Interviewer: The target is lysozyme, with this sequence: MANFDKSFERMFTNEGGFQNDPNDRGNWTSGVVGEGELKGTKMGISAMSYPNLDIANLTKGQVKTIYRTDWWDKHDIGSFPDVITYQLFDAAINHGFRRSVKMLQNAAGCKADGYVGPLTRIAVNDMDENDLLLNFLAERLVFMTHVPTWNLYGKGWAMRIAHNLKYGALDNDS

The starting minibinder is: DEDEELFEEMLEVLDEDEREAAEAAYREAQAQGRSFADLIFSLDSDDDELADLKILYEMFAPFR

Backbone model:
Amino acid sequence: MANFDKSFERMFTNEGGFQNDPNDRGNWTSGVVGEGELKGTKMGISAMSYPNLDIANLTKGQVKTIYRTDWWDKHDIGSFPDVITYQLFDAAINHGFRRSVKMLQNAAGCKADGYVGPLTRIAVNDMDENDLLLNFLAERLVFMTHVPTWNLYGKGWAMRIAHNLKYGALDNDS
Amino acid sequence: DEDEELFEEMLEVLDEDEREAAEAAYREAQAQGRSFADLIFSLDSDDDELADLKILYEMFAPFR
């Protein structure tokens, strides 16, 4: 509960307000520019992902409930070490949970199969907190540089990693 | 076409298991006359091999 609130506020600070750029496929309920309804994205909640929501009128409380239910609780993110819970949460929202688990497994030095099993939890819990944090954010950044739209959005993605490094510096203080 | 180009770009960042599943799904969608976007929209977010594909599709903003 306390960890989710902190993680949500950090993630919320990184998300913009309402935008409905018609050239952004995520803003369309169909995921295809020009098809379906242009409902936009608000606070990180996109029309493509939630085509039946009234995106423009979402409140912060409604958004918080969505992130708690569909991401934090669904994937049991609060069960991971405190040093990495925010980072895993942010990565899951931006890259998908399975891909984020593969990044975490690579960072912890175990088999990167995308499934959270006992060996993954042992590796994550046994690794030095600073090494885990730095390796995980490096995995995210390397992946982002390979996405073809890096030339369009890479500055923003890099800034998100920079903010997350500062949050990691706060979280690694045990 | 645009669907094929987008699909090929996404394949470049997918892991082998994701790539195999995505190729099979795309091939089936083509056989049914469905677009790649229709395939992506119909995916269940809990499908293990394809669970992240919808989110990755959002990262590949439309090209002009």

Designer: Every structure and binding effect discussed here is computed, and none is measured.

Interviewer: What's the likely effect of D52S?

Designer: Likely a loss in binding, so the starting design remains the running best. In the binder's fourth helix, Asp52 rests against the target's Gly96 and Arg98 and hydrogen-bonds to the backbone of Phe97, Arg98 and Arg99. With serine, no reliable bound structure emerges. A carboxylate suits exposed backbone amides near a helix's start, and serine is probably too short and weakly attracted to replace it.

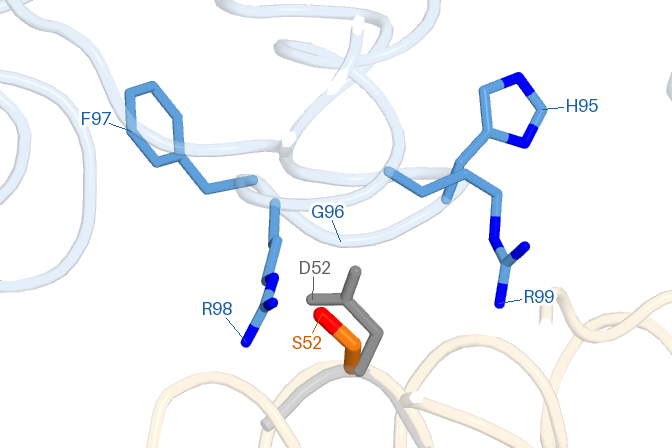
D52S beside target residues His95 to Arg99, with the old side chain gray, the new one orange and the target blue. Only one of the repeated predictions is pictured each time, with dashes for its possible hydrogen bonds; the text counts only contacts that most of the models share.

Interviewer: Rank F60M against the running best: which binds more strongly?

Designer: The variant appears stronger in the prediction and becomes the running best. Phe60, in the same helix, lies against the target's Val147 and Pro148, with a backbone hydrogen bond to Arg25. Met60 keeps only Pro148, but the binder's Glu49 gains a salt bridge to Arg98 and its Tyr57 a hydrogen bond to Arg25. A flexible nonpolar chain may let the helix settle better.

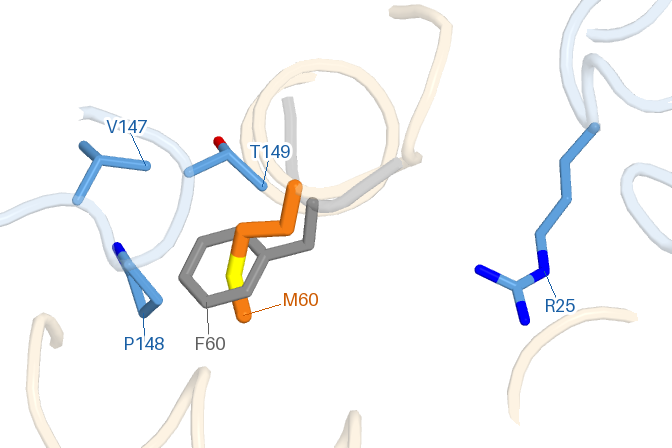
F60M with the target's Arg25, Val147, Pro148 and Thr149.

Interviewer: If the running best acquires A61D, which way would binding move?

Designer: Upward, most likely, and we carry it forward. Both residues at this position in the binder's tail make a backbone hydrogen bond to the target's Tyr153, while the binder's Leu56 now reaches the target's Val147. The negative charge may suit the nearby target Arg25, though the contact changes don't establish that.

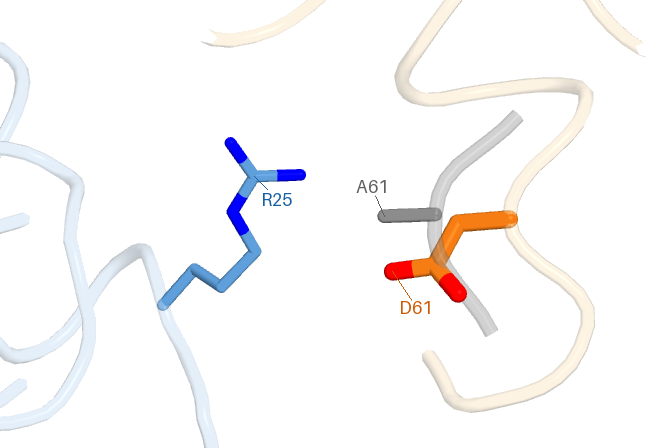
A61D with the target's Arg25.

Interviewer: Does L56W hurt or help binding?

Designer: It is predicted to hurt badly, so leucine stays. Leu56, in the fourth helix, nestles against the target's Val147, whereas the tryptophan variant has no dependable placement on the target. Presumably the large indole doesn't fit this nonpolar spot.

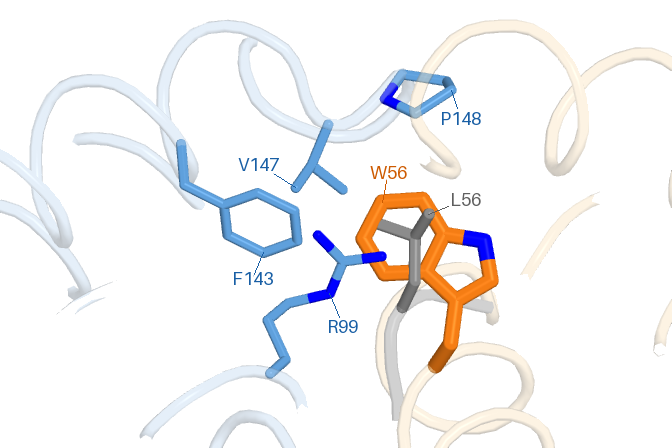
L56W with the target's Arg99, Phe143, Val147 and Pro148.

Interviewer: Is the M60F variant predicted to be the better binder?

Designer: No, predicted worse, and methionine stays. Restoring phenylalanine adds the target's Val147 to the Pro148 contact and brings the binder's Ile55 against Trp71, but the binder's Leu56 loses Val147. The rigid ring may displace a useful neighbor.

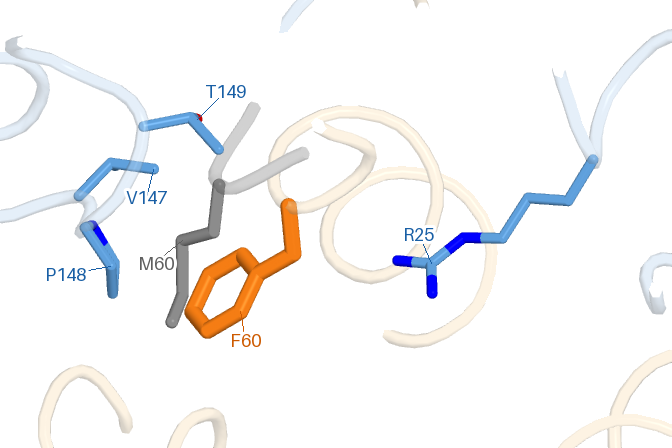
M60F with the target's Arg25, Val147, Pro148 and Thr149.

Interviewer: What's the likely effect of D15S?

Designer: Likely a loss in binding, so we keep aspartate. Asp15, in the loop after the binder's first helix, forms a salt bridge with the target's Lys102. Serine offers only a hydrogen bond, and the binder's Leu56 also slips off Val147. The charge seems to matter here.

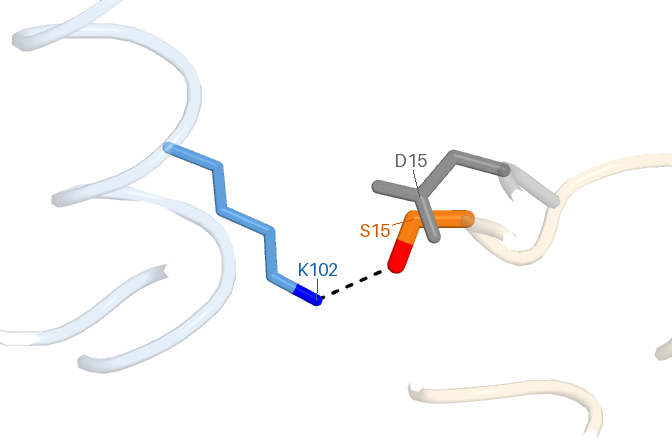
D15S with the target's Lys102.

Interviewer: How does I55A rank against the running best?

Designer: They look equivalent in the prediction, and isoleucine stays. Either side chain at this fourth-helix position touches the target's His95. With alanine, the binder's Met59 also reaches His95 and its Asp46 pairs with the target's Lys74, which may offset the lost bulk.

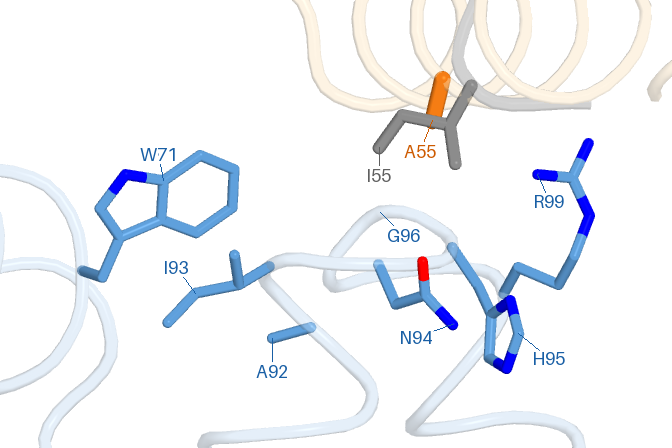
I55A with the target's Trp71, Ala92 to Gly96, and Arg99.

Interviewer: Suppose the running best acquires E9Y+D48Q+M59V. Where would binding go?

Designer: Sharply downward, most likely, so none is kept. Glu9, in the binder's first helix, grazes the target's Pro148. In the fourth helix, Asp48 lies against the target's Arg98, and Met59 against Phe143, Val147 and Trp157. The variant yields no trustworthy complex. Losing acidic charge or methionine's reach could each matter, but their effects can't be separated.

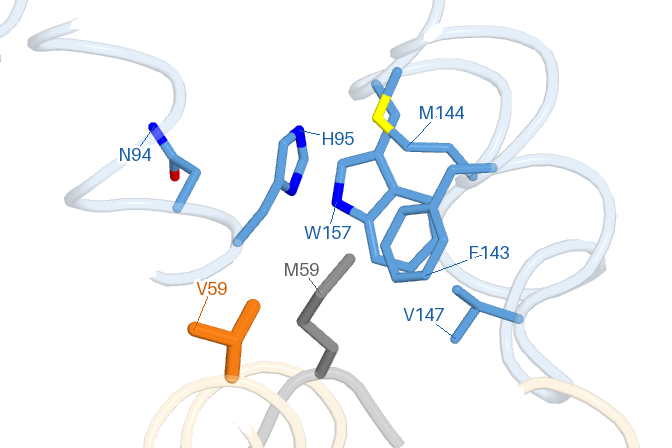
M59V with the target's Asn94, His95, Phe143, Met144, Val147 and Trp157, the variant laid onto the earlier design's pose.

Interviewer: Say whether P62V hurts or helps.

Designer: It hurts predicted binding, so proline stays. In the binder's tail, Pro62 makes a backbone hydrogen bond to the target's Tyr153, while valine only brushes Asp24, Tyr153 and Trp157. Some contacts appear elsewhere, but the binder's Leu56 and Met59 both lose the target's Val147. Proline's rigidity may hold this end in place.

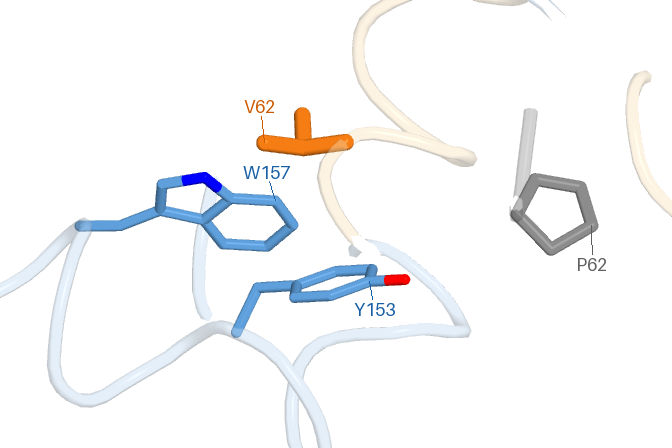
P62V with the target's Tyr153 and Trp157, the old binder laid onto the new pose.

Interviewer: Is E18N predicted to give a better binder?

Designer: No, predicted worse, and we drop it. Glu18, in the binder's second helix, forms a salt bridge with the target's Arg99. The shorter, neutral asparagine merely skims Arg99 and Lys102, again suggesting that this basic patch favors acids.

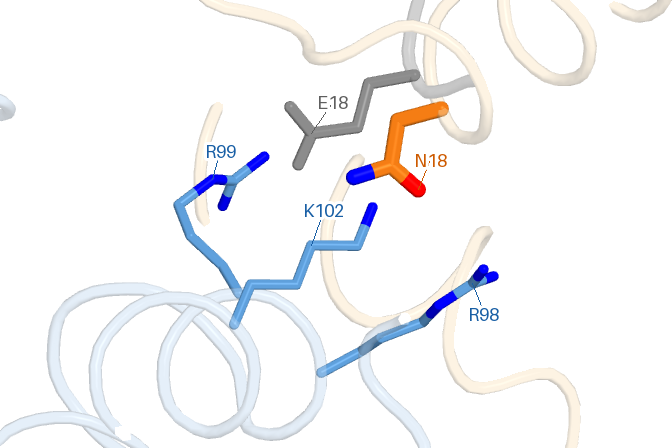
E18N with the target's Arg98, Arg99 and Lys102.

Interviewer: What's the likely effect of E9Y+E18N+D48Q?

Designer: Likely a large loss in binding, leaving the running best unchanged. The binder's Tyr9 sits more firmly on the target's Pro148 than Glu9 does, but Asn18 gives up the Arg99 salt bridge, and Gln48 trades packing against Arg98 for glancing contacts. The binder's Asp17 also loses its pairing with Lys102. E18N alone is predicted to cost less, so the other substitutions probably contribute, perhaps by removing more negative charge.

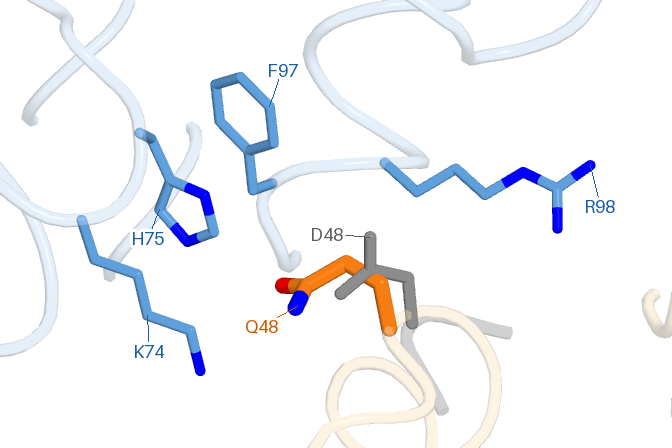
D48Q with the target's Lys74, His75, Phe97 and Arg98.

Interviewer: Which binds more strongly, F63N or the running best?

Designer: The variant is predicted to, and it takes over as the running best. Phe63, in the binder's tail, hardly reaches the target's Tyr153, whereas Asn63 settles against the target's Asn23. A small polar side chain plausibly suits that polar loop better than an underused aromatic ring.

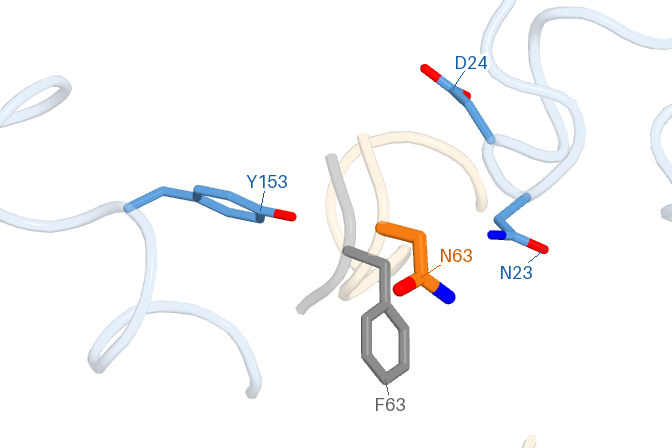
F63N with the target's Asn23, Asp24 and Tyr153.

Interviewer: If the running best acquires F7L+E49D+L50I, which way would binding move?

Designer: Upward, most likely, and all three are carried forward. In the fourth helix, Asp49 keeps Glu49's salt bridge with the target's Arg98 and adds packing against it. Binder positions 7 and 50, in the first and fourth helices, make no lasting target contact before or after. A closer charge pair or altered internal packing could be responsible, but no substitution can take individual credit.

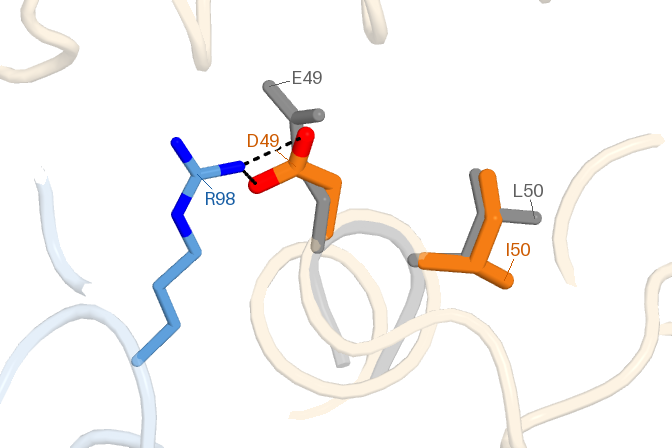
E49D and L50I with the target's Arg98.

Interviewer: Does K54Q hurt or help?

Designer: Neither, by prediction, so lysine stays. At this fourth-helix position, both side chains only graze the target's Met48, so the charge seems to matter little.

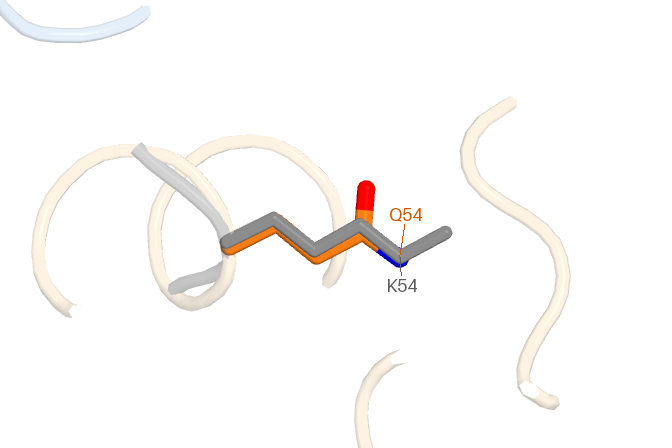
K54Q, with no target residue close enough to be drawn.

Interviewer: Is the R64M variant predicted to be the better binder?

Designer: No, predicted comparable, and arginine stays. At the binder's C-terminus, both residues lean on the target's Tyr153 and hydrogen-bond to it through their backbone. Methionine apparently stands in for the nonpolar stem of arginine.

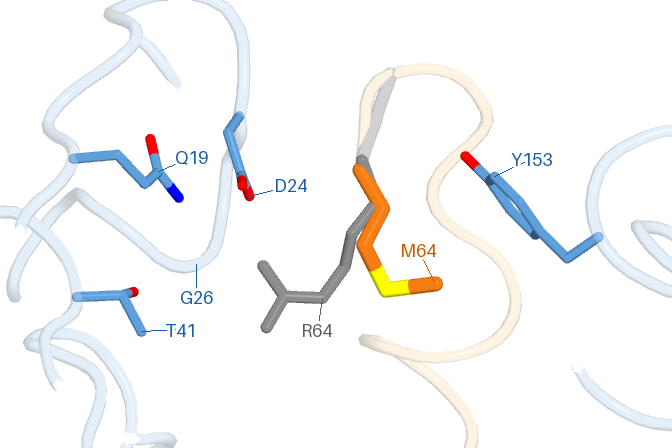
R64M with the target's Gln19, Asp24, Gly26, Thr41 and Tyr153.

Interviewer: What's the likely effect of M60N?

Designer: Likely a large loss in binding, so methionine stays. The binder's Asn60 still touches the target's Pro148, so the contacts alone don't explain it. A polar amide probably suits that nonpolar surface poorly. Together with the phenylalanine variants, this suggests a need for both hydrophobicity and flexibility.

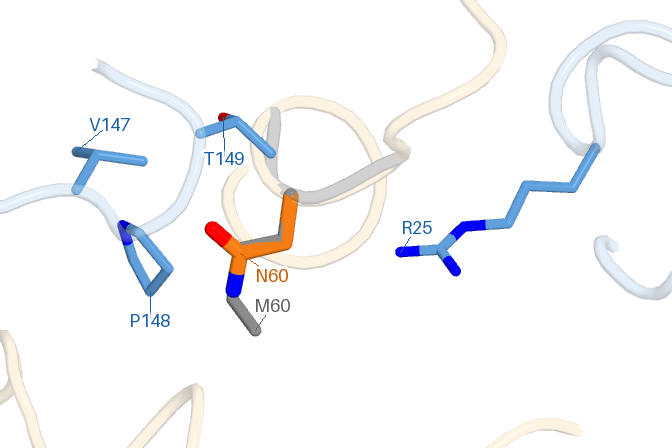
M60N with the target's Arg25, Val147, Pro148 and Thr149.

Interviewer: Which design comes out best overall?

Designer: The one carrying F7L+E49D+L50I+F60M+A61D+F63N. It is predicted to bind far better than the starting design, with a confidently modelled interface. Its sequence is: DEDEELLEEMLEVLDEDEREAAEAAYREAQAQGRSFADLIFSLDSDDDDIADLKILYEMMDPNR

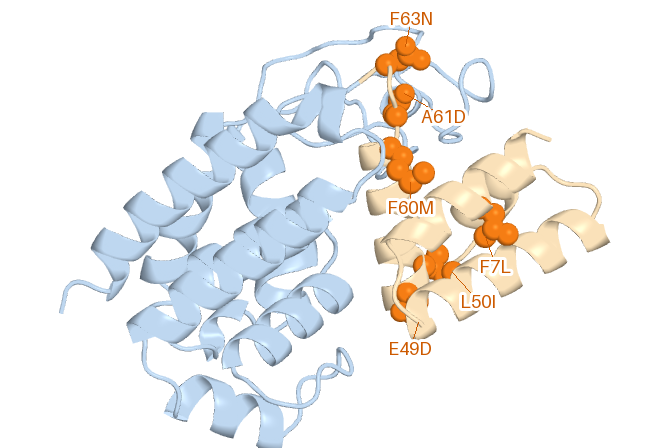
The final complex, with the target pale blue, the binder pale orange and side chains that differ from the start as orange spheres.

Interviewer: What does this target want from a binder?

Designer: The predictions favor acids facing the target's basic patch: Asp15 at Lys102, Glu18 at Arg99, Asp49 at Arg98, and especially Asp52 against the backbone of Phe97 to Arg99. They favor fitted nonpolar side chains nearby, with Leu56 on the target's Val147 and Met60 on Pro148. The binder's Met59 also lies on Phe143, Val147 and Trp157, though it is never varied alone.

In the tail, they favor Asp61 by the target's Arg25, Pro62 with its backbone bonded to Tyr153, and a small polar residue at 63 against Asn23. Binder positions 54, 55 and 64 tolerate the substitutions tried. They argue against neutralizing the acids at 15, 18 or 52, putting tryptophan at 56, replacing Pro62 with valine, or making position 60 aromatic or polar.